# Substitutions in an antibody Fv against a Pseudomonas DUF6957 protein

The target is a DUF6957 domain-containing protein from Pseudomonas: MNLAGLVELLSGGERLPGCELAHSDAVALVGFYFPGRAYCLVADWTVVDIAVSPRQLKAVVRRGVTPTLVNALCVIHDSKGRFPRGHWVRTSLGVSFTHDCLFETKNTVYVLMGPGRRVRTDLDVAQSLY

The starting Fv, with heavy (HC) and light (LC) chains each numbered sequentially: VH: QVQLQESGPGLVKPSETLSLTCTVSGFSLTKYTLHWVRQAPGKGLEWLGVINNVGKTIYNTPFTSRLTISVDTSKNQFSLKLSSVTAADTAVYYCAREEKESLAHWGQGTLVTVSS VL: EIVLTQSPDFQSVTPKEKVTITCRASQSVGYSLHWYQQKPDQSPKLLIKHASESVSGIPSRFSGSGSGTDFTLTINSLEAEDAATYYCQQGKKLPFTFGQGTKLEIK

The predicted pose of the binder on its target:
């Protein structure tokens, strides 16, 4: 087991401020850039960059995504009611990450509210949490 | 191939309305967020405003009372109107297409001079 | 609004040398910081996106680093064609804002 990698994933990484807007303004922001899209405001989030081989990177890019996902401990508000308030979420792989807080996946735009973290980890370490 | 081209009058009289058009090709206006940026001679870049793919706009605060940005999808154009111009509005005006919060594609710019 | 302050305003540099240009944000922008090159009578050209990501068609001598409030554009071996004005831009919040620019000249 890669204990150092697991510790980094769970508690380490770079701290980021995320979205510092009030919730109503954050909804307006995501609505401006992603009109009509489902969105989910989350707190206590970690952006996880997964180290991949050049071959794996090409495969991910061909699918239109990046080797990045978000773990968030607290759903604040899901526009479609799919994720209950206060529950945790792990996203699918991201399509884009913009405005320091808008993490787009194919189905949902996650708005990363308040402080969070960004970590880089190996695929096996990321998978060890499932 | 993504292209943007600004057009409009090179000279506008003070107190009148500056009108510019950006004609686009190689992409659909309904899928992208589009910006206007200007640069006074010898000065830096000044962001004016943005229009999203459903026609909503956000303007830089000093321009909220004078600036209108609009889109005409049937002509592959979006436009800028700036009312009540003064000599301070003399600048090169650029249209640009946003890609993931950066401005990756720019028009070549058009100089507008405000003079009597 | 987020104010971006570049340093220096002007720099005269010798070819082949390493050049650094800094951009400081008045509040954290995370990685939402982009760099542009503008040559006389030309439109700006995107060099670096999201603090450090490369842009297709841009020479590898251009690199970016930093996050939060402090960012650096580096030209590792200056070429004569790199004489231009360089701007940083934050994309975290609207309105987008630009630094005041850094003009590079070749000695």
């Amino acid at each position: 087991m890669n204990l150092a990698g697991l510790v980094e994933l769970l508690s380490g990484g770079e701290r980021l401020p995320g979205c510092e807007l009030a919730h109503s303004d954050a909804v307006a922001l995501v609505g401006f850039y992603f009109p009509g899209r489902a969105y989910c405001l989350v707190a206590d989030w970690t952006v996880v960059d997964i180290a991949v081989s050049p071959r794996q990177l090409k495969a991910v890019v061909r699918r239109g995504v990046t080797p990045t996902l978000v773990n968030a401990l607290c759903v604040i508000h899901d526009s479609k009611g799919r994720f209950p308030r206060g529950h945790w979420v792990r996203t699918s792989l991201g399509v884009s990450f913009t405005h320091d807080c808008l993490f787009e996946t194919k189905n949902t735009v996650y708005v990363l509210m308040g402080p969070g973290r960004r970590v880089r980890t190996d695929l096996d370490v990321a998978q060890s949490l499932y | 191939q993504v292209q943007l081209q600004e057009s409009g009058p090179g000279l506008v009289k003070p107190s009148e309305t500056l009108s510019l058009t950006c004609t686009v090709s190689g992409f659909s206006l309904t899928k992208y967020t589009l910006h206007w940026v200007r640069q006074a001679p010898g000065k830096g870049l000044e962001w004016l405003g943005v229009i999203n793919n459903v026609g909503k706009t956000i303007y830089n605060t000093p321009f909220t009372s004078r600036l209108t940005i609009s889109v005409d999808t049937s002509k592959n154009q979006f436009s800028l109107k700036l009312s009540s111009v003064t000599a301070a509005d003399t600048a090169v005006y650029y249209c640009a297409r946003e890609e993931k919060e950066s401005l990756a594609h720019w028009g070549q710019g058009t100089l507008v001079t405000v003079s009597s | 609004e987020i104010v971006l302050t570049q340093s220096p305003d002007f720099q005269s540099v010798t070819p082949k040398e390493k050049v650094t240009i800094t951009c400081r944000a008045s509040q954290s922008v995370g990685y939402s910081l982009h760099w542009y090159q503008q040559k006389p009578d030309q439109s700006p050209k995107l060099l670096i996106k999201h603090a450090s990501e490369s842009v297709s068609g841009i020479p590898s001598r251009f690199s970016g680093s930093g996050s939060g409030t402090d960012f650096t554009l580096t030209i590792n071996s200056l070429e004569a064609e790199d004489a231009a004005t360089y701007y940083c831009q934050q994309g975290k919040k609207l309105p987008f804002t630009f630094g005041q620019g850094t003009k590079l000249e070749i000695k």

Every structure and binding outcome here comes from prediction, and none is measured.

## HC N52I and LC Y31F

Q: HC Asn52, in CDR-H2, rests against target Phe32 and hydrogen-bonds to its backbone. LC Tyr31, in CDR-L1, hydrogen-bonds to target Glu14. What happens when both become nonpolar?

A: Predicted affinity decreases sharply, and the starting design remains the running best. The variant cannot be placed reliably on the target. Neither new side chain can hydrogen-bond, so either loss could be responsible.

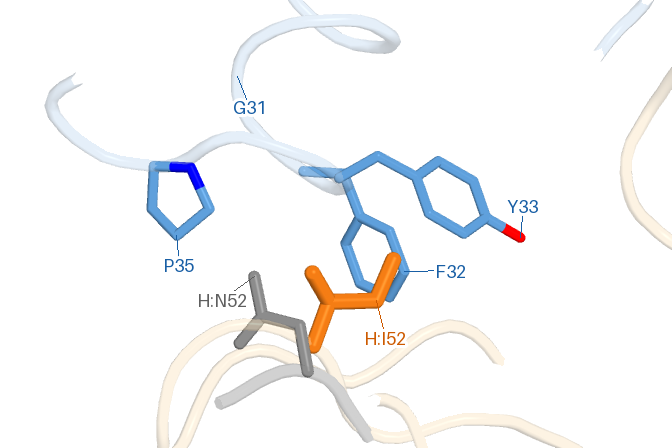
HC N52I overlaid on the earlier pose near target Gly31, Phe32, Tyr33 and Pro35, with the old side chain gray, the new orange and the target blue. The close-ups each come from a single predicted structure, whose polar contacts are dashed; the description keeps to bonds found in a majority of the models.

## LC S32V

Q: LC Ser32, in CDR-L1, hydrogen-bonds to the backbone of target Asp100. How does valine compare?

A: It is predicted to be neutral and is not kept. Valine lies against target His99 and Asp100, perhaps offsetting the lost bond. Nearby, HC Glu101 gains a hydrogen bond to target His99, while LC Lys92 loses its salt bridge to target Glu20.

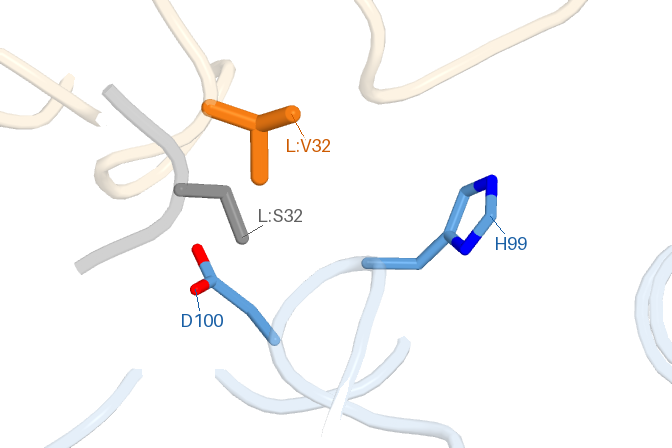
LC S32V beside target His99 and Asp100.

## HC K100L and LC G30E

Q: HC Lys100, in CDR-H3, lies against target Ser96 and Thr98, while LC Gly30 grazes target Asp100. What do leucine and glutamate do here?

A: The variant is far less likely to bind, by the model, and is dropped. No dependable pose emerges. Removing a positive charge and adding a negative one near target Asp100 may cause repulsion.

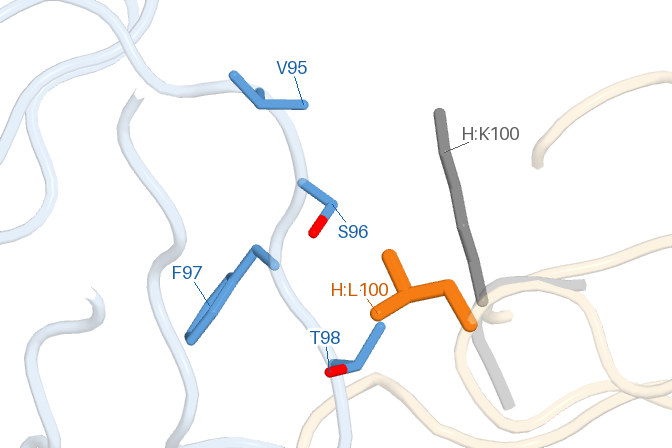
HC K100L overlaid on the earlier pose near target Val95, Ser96, Phe97 and Thr98.

## HC T57W and HC E98W

Q: HC Thr57, in CDR-H2, scarcely reaches target Phe32. HC Glu98, in CDR-H3, contacts and hydrogen-bonds to target Tyr33. What if both become tryptophan?

A: The pair is predicted to be strongly deleterious and is discarded. The complex becomes uncertain, plausibly through crowding or loss of the carboxylate that partners target Tyr33.

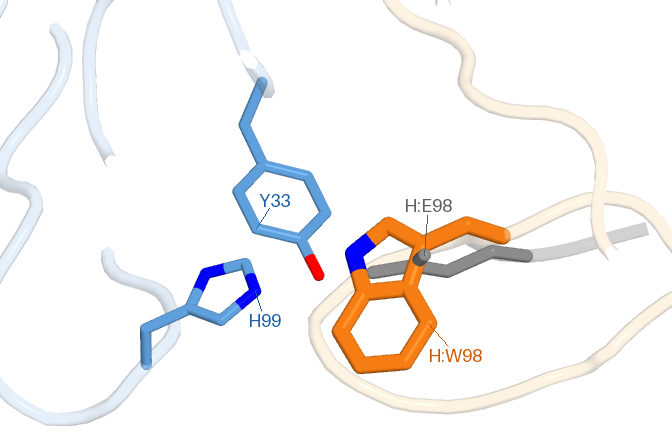
HC E98W with target Tyr33 and His99.

## HC E98D and LC G30N

Q: What if HC Glu98, the partner of target Tyr33, shortens to aspartate while LC Gly30, at the edge of target Asp100, becomes asparagine?

A: Predicted affinity decreases steeply, so neither is kept. The model finds no convincing pose. Aspartate keeps the charge but may fall short of target Tyr33. Alternatively, CDR-L1 may need its flexible glycine, since both variants replacing it fare badly.

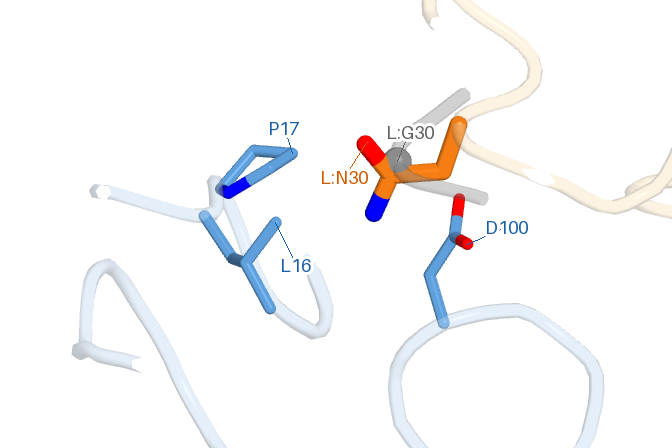
LC G30N with target Leu16, Pro17 and Asp100.

## HC T33Y and HC T57I

Q: HC Thr33, in CDR-H1, only brushes target Phe32 and Tyr33, and HC Thr57 brushes the same phenylalanine. How do tyrosine and isoleucine fare?

A: Together they are predicted to be harmless, but the running best stands. The new tyrosine meets both target residues and hydrogen-bonds to their backbone, while isoleucine stays peripheral. However, HC Glu98 loses target Tyr33 and LC Leu94 loses target Phe32, so gains and losses probably cancel.

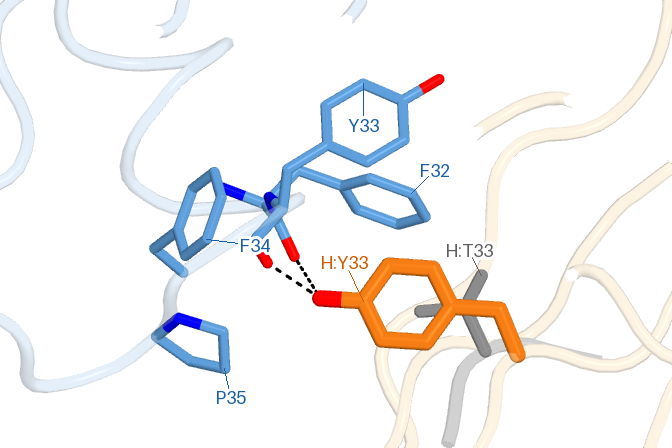
HC T33Y with target Phe32, Tyr33, Phe34 and Pro35.

## HC V50T

Q: HC Val50, in CDR-H2, sits against target Phe32. What does the similarly shaped threonine do?

A: It is predicted to be harmful and is dropped. The contact persists, and HC Thr33 also meets the ring. The likely cost is burying a hydroxyl where a methyl suited the nonpolar surface.

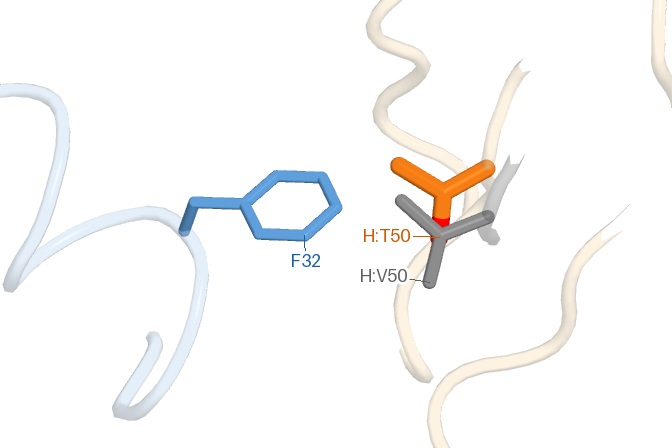
HC V50T beside target Phe32.

## HC V50W

Q: What if HC Val50 instead becomes tryptophan, offering target Phe32 an aromatic neighbor?

A: By the model, this variant is much less likely to bind, and valine stays. No reliable complex forms in the prediction, suggesting that the space is too tight for an indole ring.

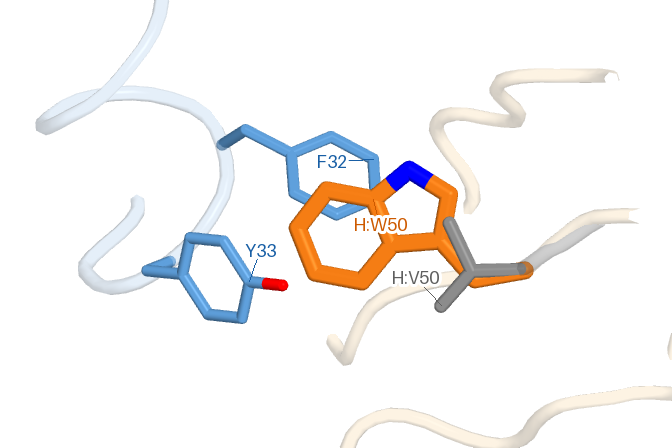
HC V50W overlaid on the earlier pose near target Phe32 and Tyr33.

## HC T33N and LC S32V

Q: HC Thr33 skims target Phe32 and Tyr33, and LC Ser32 bonds to the backbone of target Asp100. What follows when they become asparagine and valine?

A: Predicted affinity increases, making this the running best. Valine again lies against target His99 and Asp100, while asparagine hardly contacts the target. LC Tyr31 trades target Glu14 for Pro17, and LC Ser28 replaces LC Lys92 as the partner of target Glu20. Since valine alone is neutral, asparagine seems to contribute, alone or in combination, though its contacts do not show how.

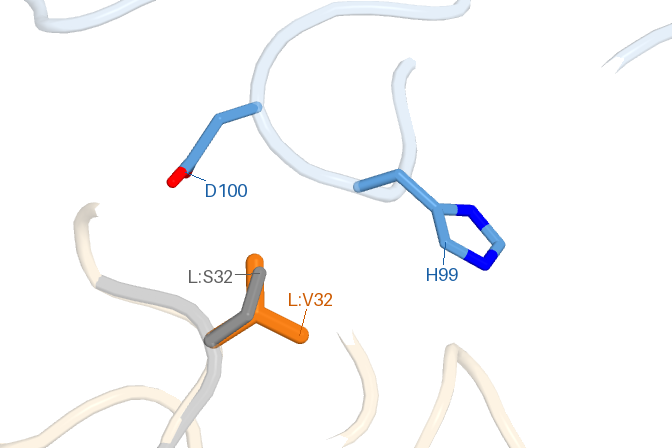
LC S32V near target His99 and Asp100, with the old binder overlaid on the new pose.

## HC N53H and HC I58V

Q: In CDR-H2, HC Asn53 just reaches target Pro35, and HC Ile58 leans on target Phe32. What comes of histidine and valine?

A: The pair is predicted to be beneficial and joins the running best. Histidine settles against target Pro35 and valine retains target Phe32, although LC Leu94 loses target Tyr33. Ring-to-ring contact with proline may explain the gain, but neither substitution is tested alone.

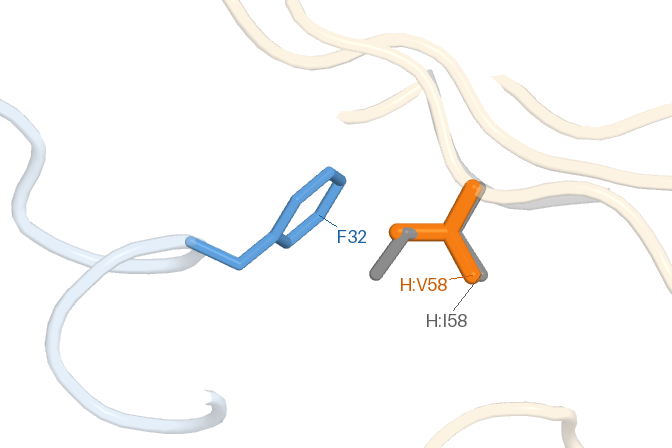
HC I58V beside target Phe32.

## LC Y31L and LC F96R

Q: LC Tyr31 now contacts target Pro17 and Asp100, while LC Phe96, in CDR-L3, grazes target Tyr33. How do leucine and arginine compare?

A: Predicted affinity is about unchanged, and neither is adopted. Leucine keeps the backbone hydrogen bond to target Asp100 but loses Pro17. Arginine hydrogen-bonds to target Tyr33, while HC Glu101 loses a bond to target His99. The exchanges appear to balance.

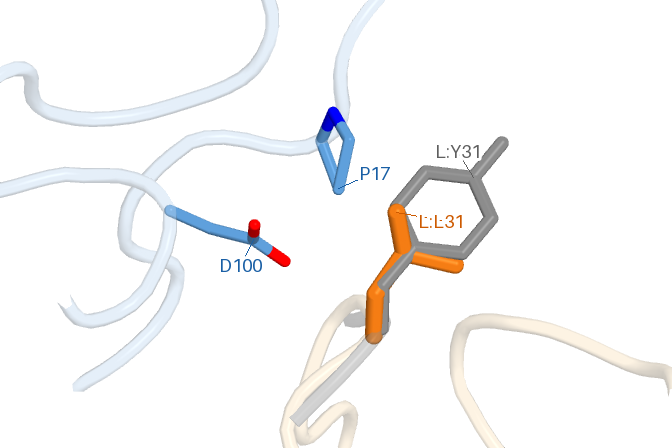
LC Y31L with target Pro17 and Asp100.

## HC V54F

Q: HC Val54, in CDR-H2, rests on target Pro35. What is the effect of phenylalanine?

A: It is predicted to be very harmful and is rejected. Phenylalanine still meets target Pro35, and the LC Gly91 backbone gains a hydrogen bond to target His99, so the contacts do not explain the drop. The larger ring may strain the loop.

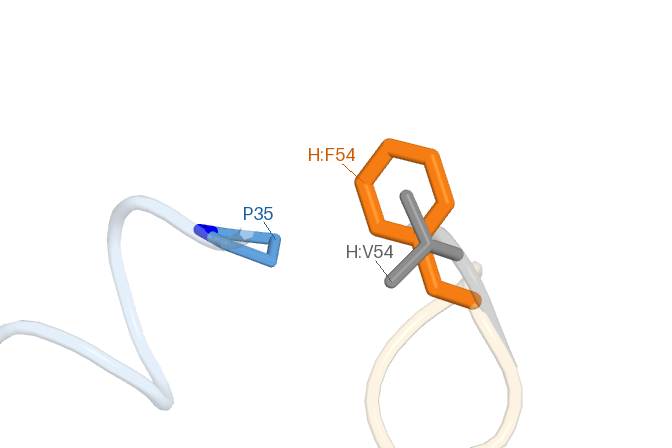
HC V54F beside target Pro35.

## HC I51F and HC N52F

Q: HC Ile51 has little contact with target Phe32, whereas HC Asn52 touches it and bonds to its backbone. What if both become phenylalanine?

A: Binding becomes far less likely, by the model, and the running best stands. The pose is unresolved. Both variants lacking HC Asn52 fare badly, hinting that its hydrogen bond matters, though each carries another substitution.

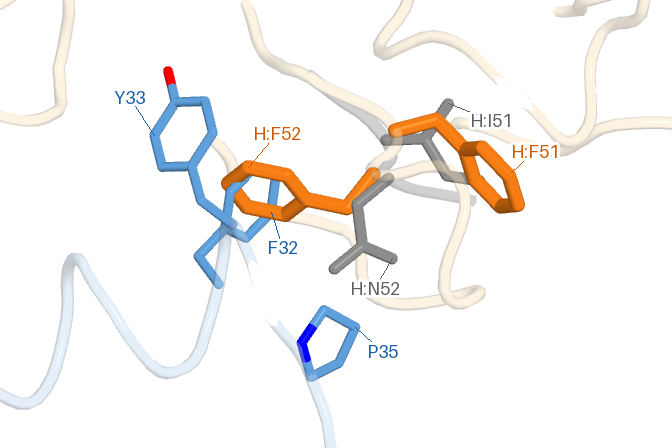
HC N52F and I51F overlaid on the earlier pose near target Phe32, Tyr33 and Pro35.

## HC V50K and HC E101A

Q: HC Val50 adjoins target Phe32. HC Glu101, in CDR-H3, lies along target Thr98 and His99, hydrogen-bonding to the latter. What do lysine and alanine bring?

A: They are predicted to be severely deleterious and are discarded. No trustworthy pose results. A charge buried against target Phe32, the lost bonds to target His99, or both could be the cause.

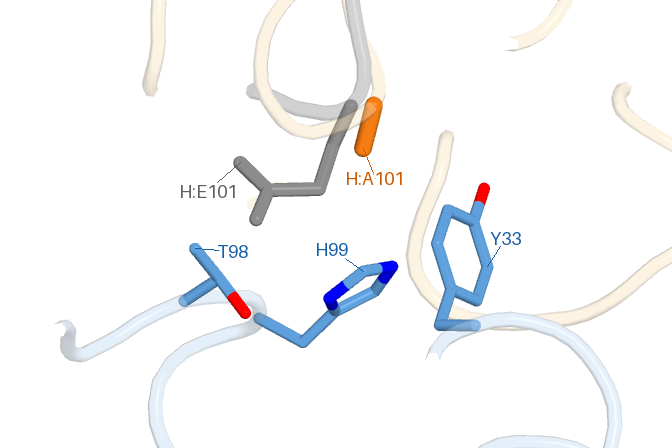
HC E101A overlaid on the earlier pose near target Tyr33, Thr98 and His99.

## LC G91S

Q: In the running best, LC Gly91 of CDR-L3 only skims target His99. What does serine change?

A: It is predicted to be helpful and enters the running best. Serine also makes little contact, and HC Glu101 loses a hydrogen bond to target His99, so the contacts leave the gain unexplained. Serine may steady the loop by limiting backbone flexibility.

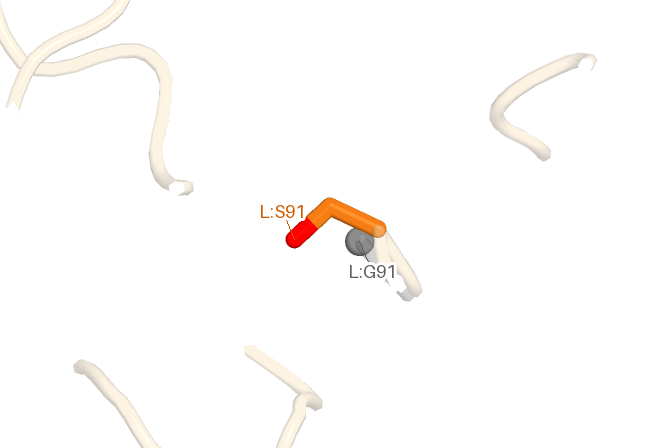
LC G91S, with no target residue close enough to draw.

## LC V55A and LC K93S

Q: LC Val55, in CDR-L2, has no consistent target contact. LC Lys93, in CDR-L3, touches target Leu21 and forms a salt bridge with target Asp25. What if they shrink to alanine and serine?

A: The pair is predicted to be neutral and is not carried forward. Serine retains target Leu21 but loses Asp25, while HC Asn33 gains contact with target Phe32. The salt bridge may contribute little, or its loss may be compensated.

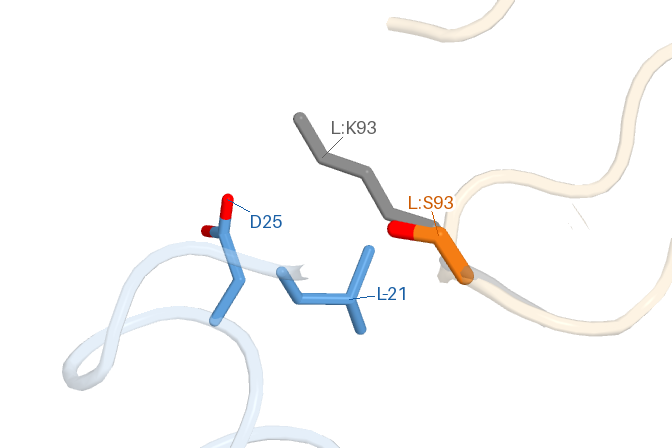
LC K93S with target Leu21 and Asp25.

## HC K56E and LC V29K

Q: HC Lys56, in CDR-H2, lies against target Phe32, and LC Val29, in CDR-L1, grazes target Asp100. How do glutamate and lysine fare?

A: Predicted affinity decreases greatly, and both are dropped. Glutamate only brushes target Gly31, Phe32 and Pro35, the new lysine scarcely reaches target Glu20, and LC Lys92 loses its bond to the target His99 backbone. Glutamate may cover the phenylalanine less well than lysine's long hydrocarbon stem, or the new lysine may disturb CDR-L1.

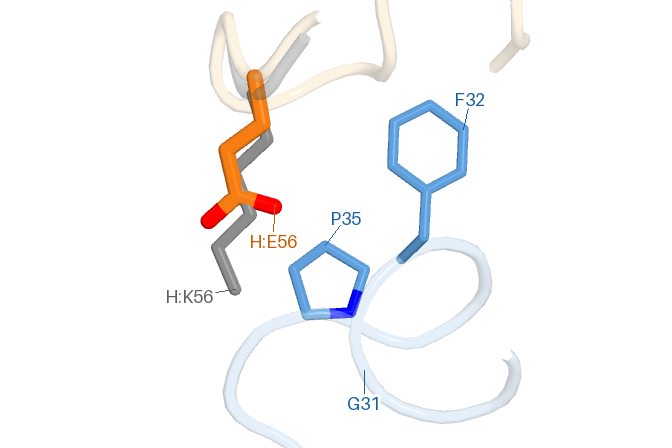
HC K56E with target Gly31, Phe32 and Pro35.

## The final design and what the target wants

The overall best carries HC T33N, N53H and I58V with LC S32V and G91S. By the model, it is far more likely to bind than the starting design, and its interface is confidently predicted.

Its sequence is: VH: QVQLQESGPGLVKPSETLSLTCTVSGFSLTKYNLHWVRQAPGKGLEWLGVINHVGKTVYNTPFTSRLTISVDTSKNQFSLKLSSVTAADTAVYYCAREEKESLAHWGQGTLVTVSS VL: EIVLTQSPDFQSVTPKEKVTITCRASQSVGYVLHWYQQKPDQSPKLLIKHASESVSGIPSRFSGSGSGTDFTLTINSLEAEDAATYYCQQSKKLPFTFGQGTKLEIK

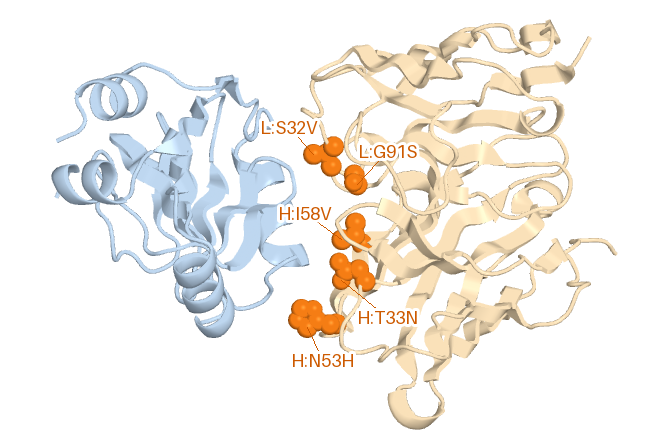
The final complex, with the target pale blue, the binder pale orange and the substituted side chains as orange spheres.

The predictions favor a CDR-H2 fitted closely around target Phe32 and Pro35. That means compact, nonpolar valines at HC 50 and 54 and, on evidence from paired substitutions, histidine at HC 53, valine at HC 58, a long lysine at HC 56 and a hydrogen-bonding asparagine at HC 52. In CDR-H3, they favor keeping HC Glu98 and Glu101 as polar partners for target Tyr33 and His99.

On the light chain, the favored design sets Tyr31 and Val32 against target Pro17, His99 and Asp100, while LC Lys92 hydrogen-bonds to the target backbone and LC Leu94 helps enclose target Phe32. LC 31 and 93 appear more tolerant of change. Small polar residues at the margins are also favored: serine at LC 91, and asparagine at HC 33 alongside LC Val32.

The predictions argue against bulk or polarity at HC 50 and a large ring at HC 54, and they show no gain from new contacts that displace existing ones.